Reshaping a minibinder against a Rhodospirillales lysozyme inhibitor domain protein

The target was a C-type lysozyme inhibitor domain-containing protein from Rhodospirillales, or possibly one domain of it, and the binder was an 88-residue miniprotein.

Target sequence: MNALEIAVFALALAGSGDPFVCQLQMNRVSCTNGYVASRNGQGNIEFDNGVEVLRLMDGTLAFSNGITTHWGSAGWVQFSNGMAVRRDRDGSFRSSNGLVCRAEGNMAAICAR

Starting binder: DNIRRADFSTDGTDFTITFDKKTKIVTVKNKNTGKIYELDLSKYKKEDHVDIATYFIDYVFELVNEDSGVENYKKAFELAEKLVDSVN

Predicted structure:
């Protein structure tokens, strides 16, 4: 679990284009938009609001609140809530809502325009 | 031969990555645990195969190495290009 991964999940859950920052500390990722996640005893990502994120064997995601992903065209991953993200070659995630999420060292991620 | 194969190790974990050109199945095996992960690319457009394989291989690497995730992604892309792309 890393801050960038959690930032993308938090972006999907928020459904907002407002910028935010996520910080990894002591195996928890806390984001300024209110989302907090850790790895649960089964190895899945679990947010403090009770949403669990399962990564399926084909690499797609299932959120316990009903959000799912599927592979799109041109490197985009499509979320069932209408959001899409693309991972650029530098490792950042570009979102369809205009935000780009980037790692800031090993312990943080920034999602901004 | 329909099978392209590469070995890769990260963080003390050994992987074998294969691509079957006939079935379009990408396989990633964690040799330490014996766990096998499979993705069928045949239901996706050919021009998307490298990108989708990249995400899939990166996902499996992230199960054992969660530091930044950036280096895993770059390596997964190299492997996907090597194994899945049509080689000139």
């Amino acid at each position: 679990m890393n801050a960038l991964e959690i930032a993308v999940f938090a972006l999907a859950l928020a459904g907002s284009g407002d910028p935010f920052v996520c910080q990894l500390q002591m195996n928890r990722v806390s984001c300024t938009n209110g989302y907090v996640a850790s790895r649960n005893g089964q190895g899945n990502i679990e947010f403090d609001n009770g949403v669990e994120v399962l990564r399926l064997m084909d690499g797609t995601l299932a959120f316990s609140n009903g959000i799912t992903t599927h592979w799109g065209s041109a490197g985009w991953v499509q979320f069932s809530n209408g959001m899409a993200v693309r991972r650029d070659r530098d490792g950042s995630f570009r979102s369809s809502n205009g935000l780009v999420c980037r790692a800031e060292g090993n312990m943080a991620a920034i999602c901004a325009r | 031969d329909n099978i392209r194969r590469a070995d890769f190790s990260t963080d003390g974990t050994d992987f074998t990555i294969t691509f079957d050109k006939k079935t379009k199945i990408v396989t990633v095996k964690n040799k330490n645990t014996g766990k096998i992960y499979e993705l069928d690319l045949s239901k996706y457009k050919k021009e998307d195969h490298v990108d989708i394989a990249t995400y899939f291989i990166d996902y499996v690497f992230e199960l054992v190495n969660e530091d930044s995730g950036v280096e895993n992604y770059k390596k997964a892309f190299e492997l996907a290009e090597k194994l899945v792309d049509s080689v000139n």

The site combined an aromatic side chain, Trp71, with accessible loop backbone around Ala74 and Gly75 and several arginines, including Arg39, Arg55, Arg87 and Arg89. The starting binder laid its first helix across this surface, with its second helix beside target Arg87 and Arg89. All structures and binding effects described here came from computation, not measurement. In each round, swaps were made in the parent sequence, meaning the best binder so far, and the variant was compared with it.

1. Binding was examined for Tyr44 to Phe with Asp51 to Glu, and the prediction was a loss relative to the parent sequence. Binder Tyr44 had rested against target Trp71, and Asp51, in the first helix, against target Gly75. The swaps only removed a hydroxyl and lengthened an acid, yet the variant could not be placed reliably on the target. The cause stayed unclear, and both were dropped.

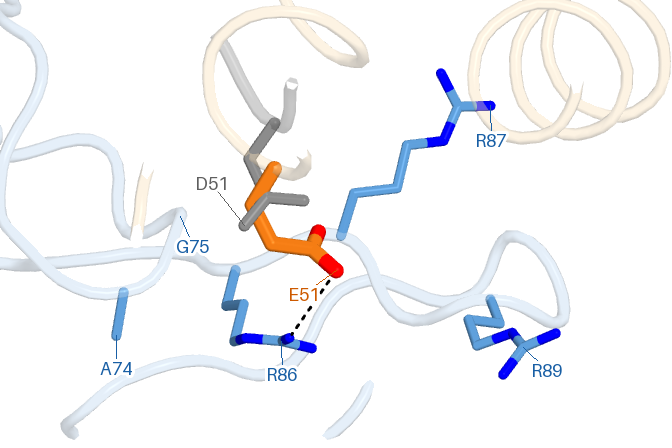
Asp51 to Glu near target Gly75, Arg86 and Arg87, with the old side chain in gray, the new one in orange and target residues in blue. These views use one predicted model apiece and draw its polar contacts as dashes; only those that persist from model to model count as bonds in the text.

2. Introduced together, Tyr44 to His, Asp48 to Leu and Tyr59 to His lowered the predicted affinity and were discarded. Binder Asp48 had hydrogen-bonded to the backbone of target Ala74, while the tyrosines had met target Trp71, Arg55 and Gly59. No dependable complex emerged, but a leucine side chain cannot hydrogen-bond and histidine offers less surface than tyrosine, so either kind of change may have mattered.

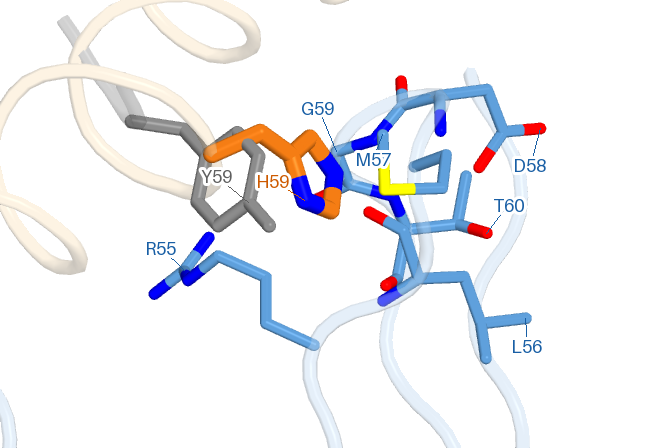
Tyr59 to His, overlaid on the parent's pose beside target Arg55, Met57 and Gly59.

3. Carrying Val26 to Ala and Gly69 to Trp, the binder was predicted to bind far more readily. Gly69, in the second helix, had offered only a backbone hydrogen bond to target Arg87, whereas tryptophan spread across target Asn2, Leu4, Ala103 and Asn106. The binder shifted: its Tyr44 gained a hydrogen bond to target Asp58, its Asp51 moved from target Gly75 to Trp71, and its Asp48 released target Ser73 and Ala74. Position 26, in the third strand, made no lasting contact before or after, so the large new ring was the likelier cause, though it was not tested alone. Both swaps entered the parent sequence.

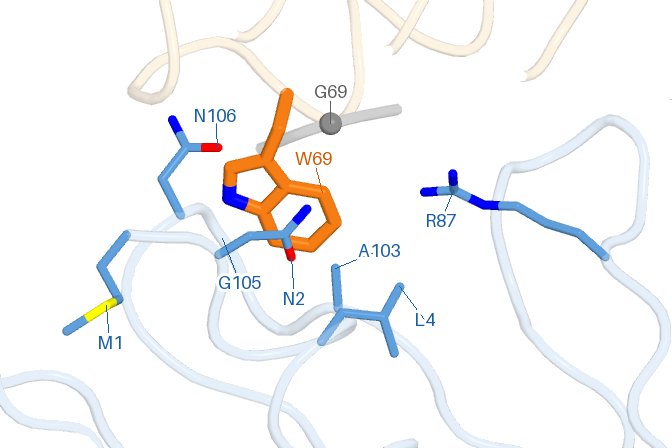
Gly69 to Trp among target Asn2, Leu4, Ala103 and Asn106.

4. The variant with Ile52 to Val and Phe77 to Tyr showed a predicted affinity gain and became the parent sequence. In the first helix, the smaller valine kept target Trp71 but no longer reached Asp58 in this model. In the second, tyrosine lay against target Arg89 as phenylalanine had. Binder Lys45 and Asp48 gained hydrogen bonds to the backbone of target Gly72 and Ala74, suggesting a better seat along that loop.

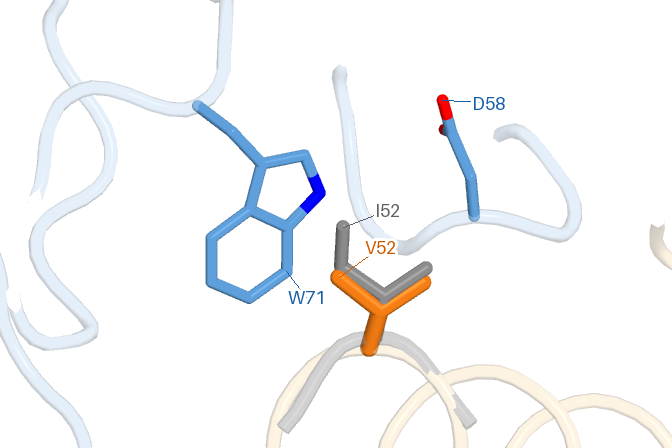
Ile52 to Val beside target Asp58 and Trp71.

5. The binder bearing Asp48 to Asn, His49 to Gln and Tyr55 to Phe was predicted to stick better than the parent sequence. All sat in the first helix. Asn48 kept the hydrogen bonds to the backbone of target Ala74 and Gly75, added Gly72 as a partner and leaned on Trp71. An amide can donate as well as accept hydrogen bonds, which may have suited this loop. Binder Phe55 retained target Gly59, Trp71 and Arg87 without the hydroxyl, and position 49 stayed out of steady contact. All three swaps were carried forward.

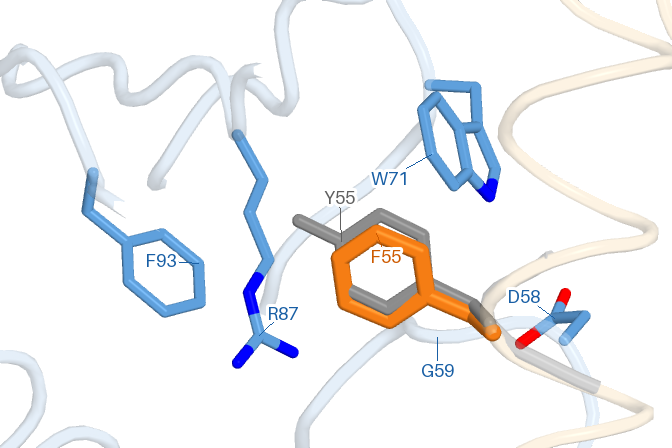
Tyr55 to Phe with target Gly59, Trp71, Arg87 and Phe93.

6. Binding was next examined for Leu39 to Pro with Glu62 to Gln, and the result was a large predicted loss. Leu39, in the binder's fourth strand, had touched target Asp58. Glu62, in its first helix, had formed a salt bridge with target Arg55 despite the like charge of target Glu5 nearby. The rejected variant had no trustworthy placement; proline may have disrupted the strand, and neutral glutamine could not preserve the charge pair.

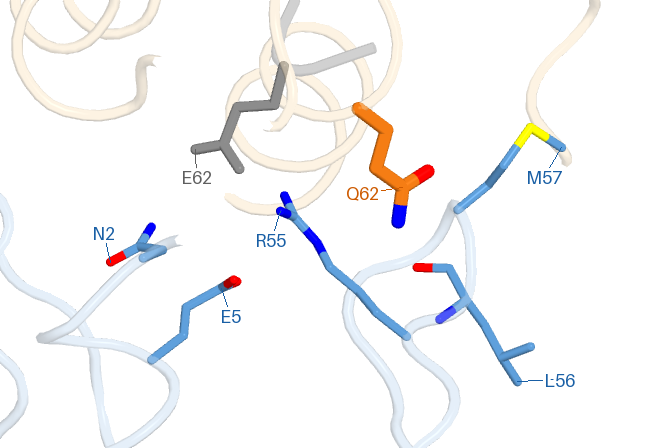
Glu62 to Gln, overlaid on the parent's pose near target Glu5 and Arg55.

7. Introduced into the binder, Tyr37 to Arg and Glu47 to Leu severely compromised the computed affinity and were not kept. Binder Tyr37 had only grazed target Met57, while Glu47, early in the first helix, had contacted target Ser73 and hydrogen-bonded to the Ala74 backbone. The binder now docked differently, with neither new residue steadily engaged. The lost polar contact, or added positive charge near an arginine-rich site, could have contributed.

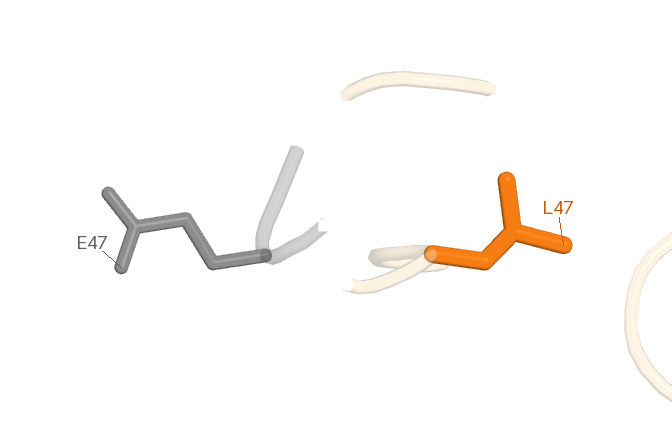
Glu47 to Leu, with the old binder overlaid on the new pose and no target residue near enough to draw.

8. With Glu47 to Gln and Asp51 to Phe, the binder was expected to bind about as before, so the parent sequence stood. Gln47 still touched target Ser73 and Ala74 but lacked the hydrogen bond. Phe51 gave up a salt bridge with target Arg86, kept Trp71, and reached Ala74 and Gly75. The extra packing may have offset the polar losses.

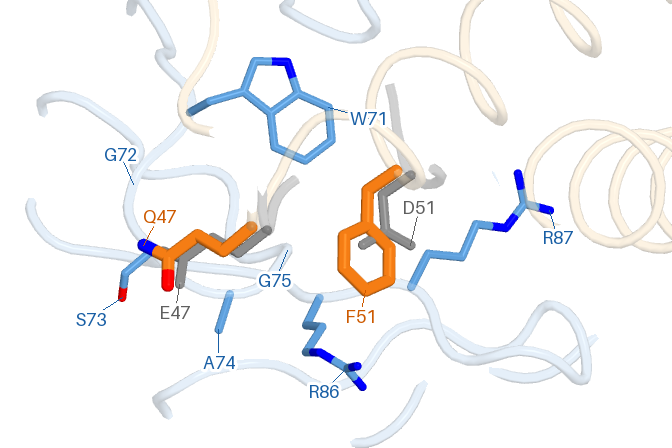
Asp51 to Phe and Glu47 to Gln near target Trp71, Ser73, Ala74 and Arg86.

9. The variant with Glu38 to Asp and Asp58 to Pro showed a steep loss of predicted affinity and was set aside. Binder Glu38, in the fourth strand, had merely brushed target Met57, whereas binder Asp58 had paired with target Arg55. No reliable complex was obtained. Proline was the stronger suspect, because it removed both that charge and a backbone hydrogen bond donor within the first helix.

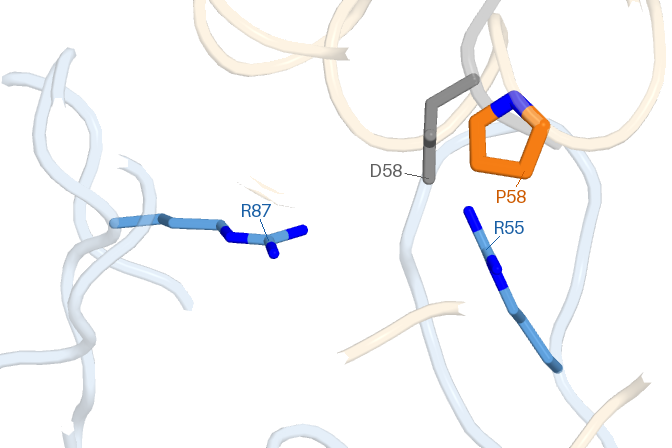
Binder Asp58 to Pro, overlaid on the parent's pose near target Arg55 and Arg87.

10. The binder bearing Phe55 to Leu, Tyr77 to Glu and Glu81 to Lys was predicted to stick far worse than the parent sequence, which was retained. Binder Phe55 had nestled against target Gly59, Trp71 and Arg87. From the second helix, Tyr77 had lain against target Arg89 and Glu81 had formed a salt bridge with it. The variant found no convincing position, perhaps because it lost the central ring and its hold on that arginine together.

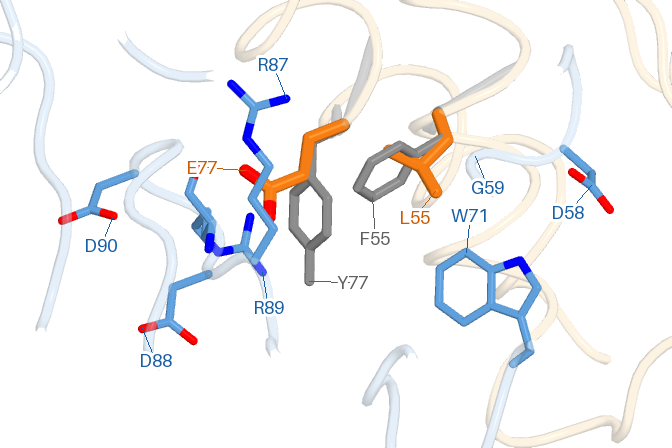
Phe55 to Leu and Tyr77 to Glu, overlaid on the parent's pose near target Trp71, Arg87 and Arg89.

11. For Asp51 to Ile, Phe55 to Val and Trp69 to Tyr, modelled binding was roughly level with the parent sequence, which stayed. Binder Ile51 and Val55 both kept target Trp71 but lost Arg86 and Arg87, respectively, and binder Asn48 lost target Trp71 and Ala74. Tyr69 covered the same patch as tryptophan, moving a hydrogen bond from the backbone of target Asn106 to Gly105. Another aromatic thus seemed adequate at 69, and a ring at 55 was dispensable in this combination.

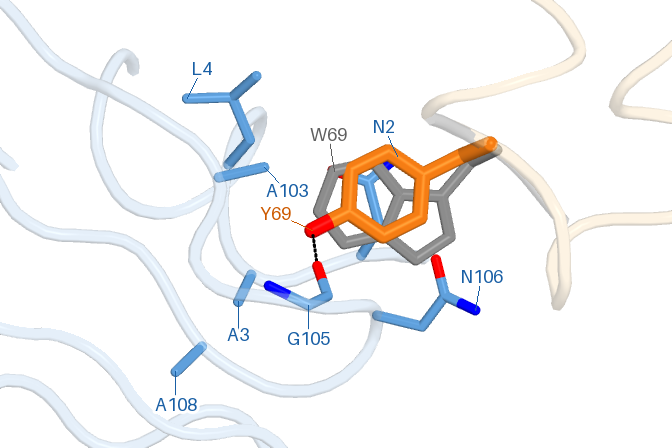
Trp69 to Tyr among target Asn2, Leu4, Ala103, Gly105 and Asn106.

12. Introduced as a pair, Asn48 to Trp and Val70 to Tyr sharply reduced the predicted affinity and were rejected. Binder Asn48 had bonded to the backbone of target Gly72, Ala74 and Gly75, while Val70, in the second helix, had skimmed target Ala103, Gly105 and Asn106. The complex was too uncertain to interpret, but the bulky rings may have crowded the interface and disrupted those hydrogen bonds.

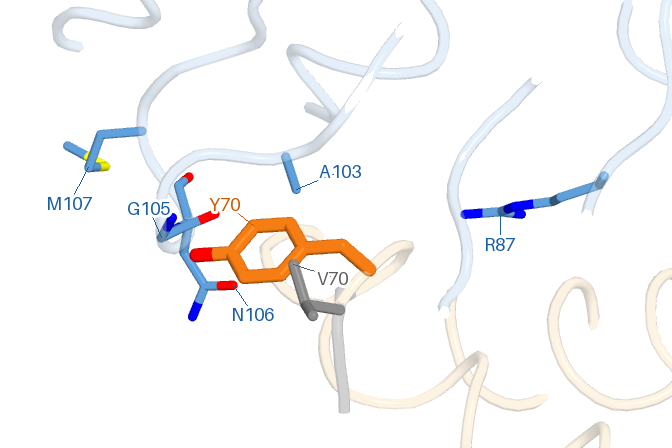
Val70 to Tyr, overlaid on the parent's pose beside target Ala103, Gly105 and Asn106.

13. Given Asp51 to Asn and Glu66 to Asp, the binder was predicted to bind much as before, and neither swap was adopted. In the loop between the helices, the shorter Asp66 still reached target Arg39 and the Met1 backbone. Binder Asn51 kept target Trp71 without the Arg86 salt bridge, again suggesting that this bridge added little.

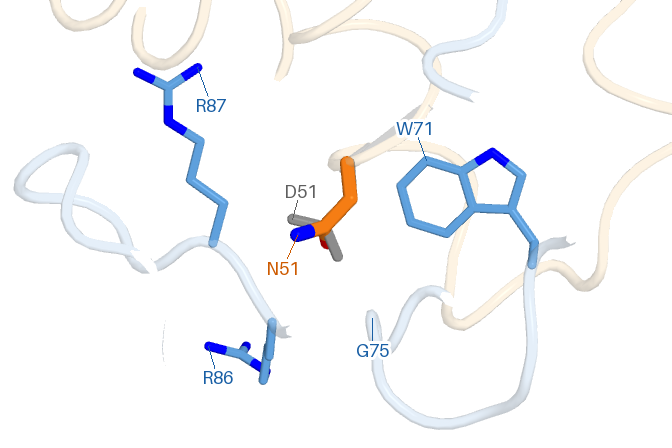
Asp51 to Asn beside target Trp71 and Arg86.

14. The variant with Glu38 to Ile and Glu47 to Gln showed a large predicted affinity loss and was dropped. Ile38 remained at the fringe of target Met57, but Gln47 disengaged from target Ser73 and Ala74. Binder Tyr73 lost its hydrogen bond to the target Asp88 backbone, while binder Asp58 gained a salt bridge with target Arg87. Gln47 had been tolerated in round 8, so its companion swap probably mattered; the contacts did not fully explain the drop.

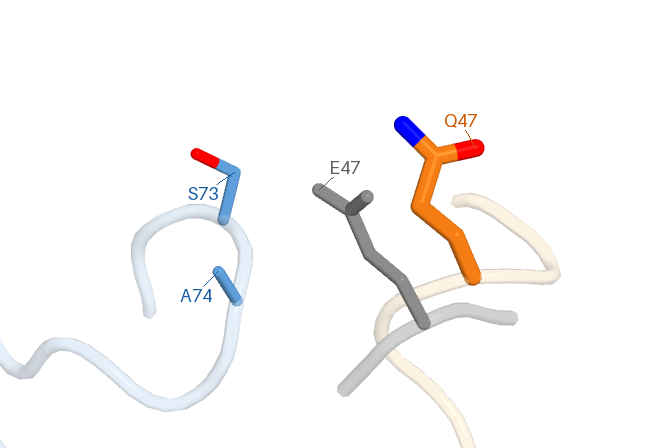
Glu47 to Gln near target Ser73 and Ala74.

15. The binder bearing Asp67 to Leu and Tyr73 to Asp was computed to stick far worse than the parent sequence and went no further. Asp67, in the loop, had made a backbone hydrogen bond to target Asn106. Tyr73, in the second helix, had covered target Arg87 and Gly91 and bonded to the Asp88 backbone. Neither replacement held a contact, and the binder shifted, losing its links to target Met1, Arg39 and Arg86. One or both original residues probably helped set its orientation.

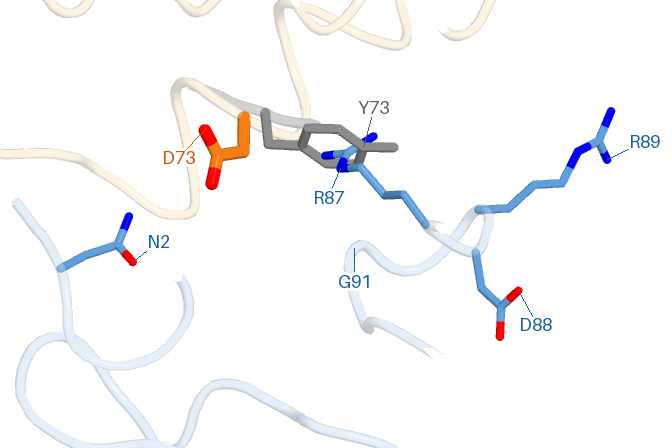
Tyr73 to Asp near target Arg87, Asp88 and Gly91.

16. Binding was examined for Lys45 to Glu with Glu81 to Lys, and the prediction was near parity, leaving the parent sequence unchanged. Loop position 45 lost its faint contact with target Gly72 and Ser73, position 81 lost its salt bridge with target Arg89, and binder Asn48 lost its bond to target Ala74. This tolerance suggested that Lys81 alone did not explain round 10.

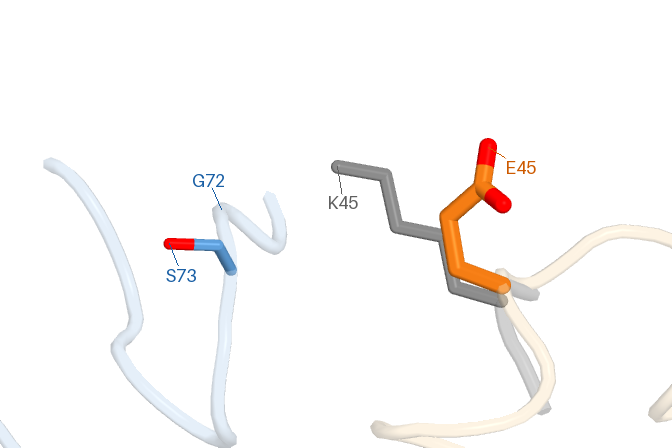
Lys45 to Glu near target Gly72 and Ser73.

The best design was the one from round 5, predicted to bind far better than the start. It carried Val26 to Ala, Asp48 to Asn, His49 to Gln, Ile52 to Val, Tyr55 to Phe, Gly69 to Trp and Phe77 to Tyr.

Final binder: DNIRRADFSTDGTDFTITFDKKTKIATVKNKNTGKIYELDLSKYKKENQVDVATFFIDYVFELVNEDSWVENYKKAYELAEKLVDSVN

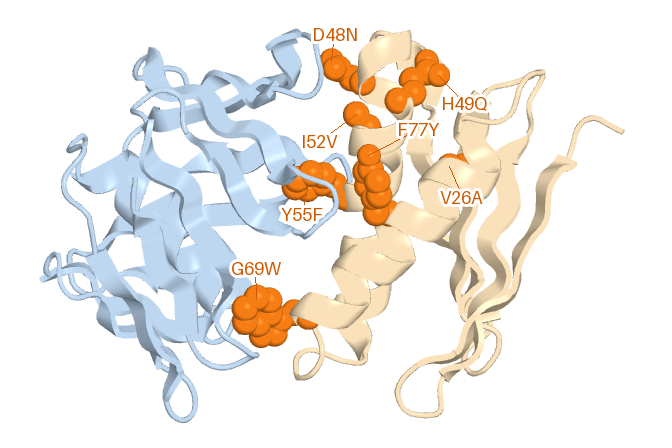
The final complex, with the target in pale blue, the binder in pale orange and side chains that differ from the start as orange spheres.

Since swaps always came in groups, preferences at single positions remained inferences. The predictions favored a large aromatic, Trp or Tyr, at binder position 69 to cover the patch around target Leu4 and Ala103. Against target Trp71 they favored nonpolar side chains at 52 and 55, alongside binder Tyr44, which also hydrogen-bonded to target Asp58. The target loop from Gly72 to Gly75 suited polar partners, binder Glu47 and Asn48. The target's arginines were met by aromatic rings at 73 and 77, for Arg87 and Arg89, and by acids at 58, 62 and 66, for Arg55 and Arg39. Binder positions 45, 51 and 81 were more forgiving. The predictions disfavored variants with proline at 39 or 58, bulky rings at 48 and 70, leucine at 47 or 48, or acids in place of the rings at 73 and 77, even beside an arginine.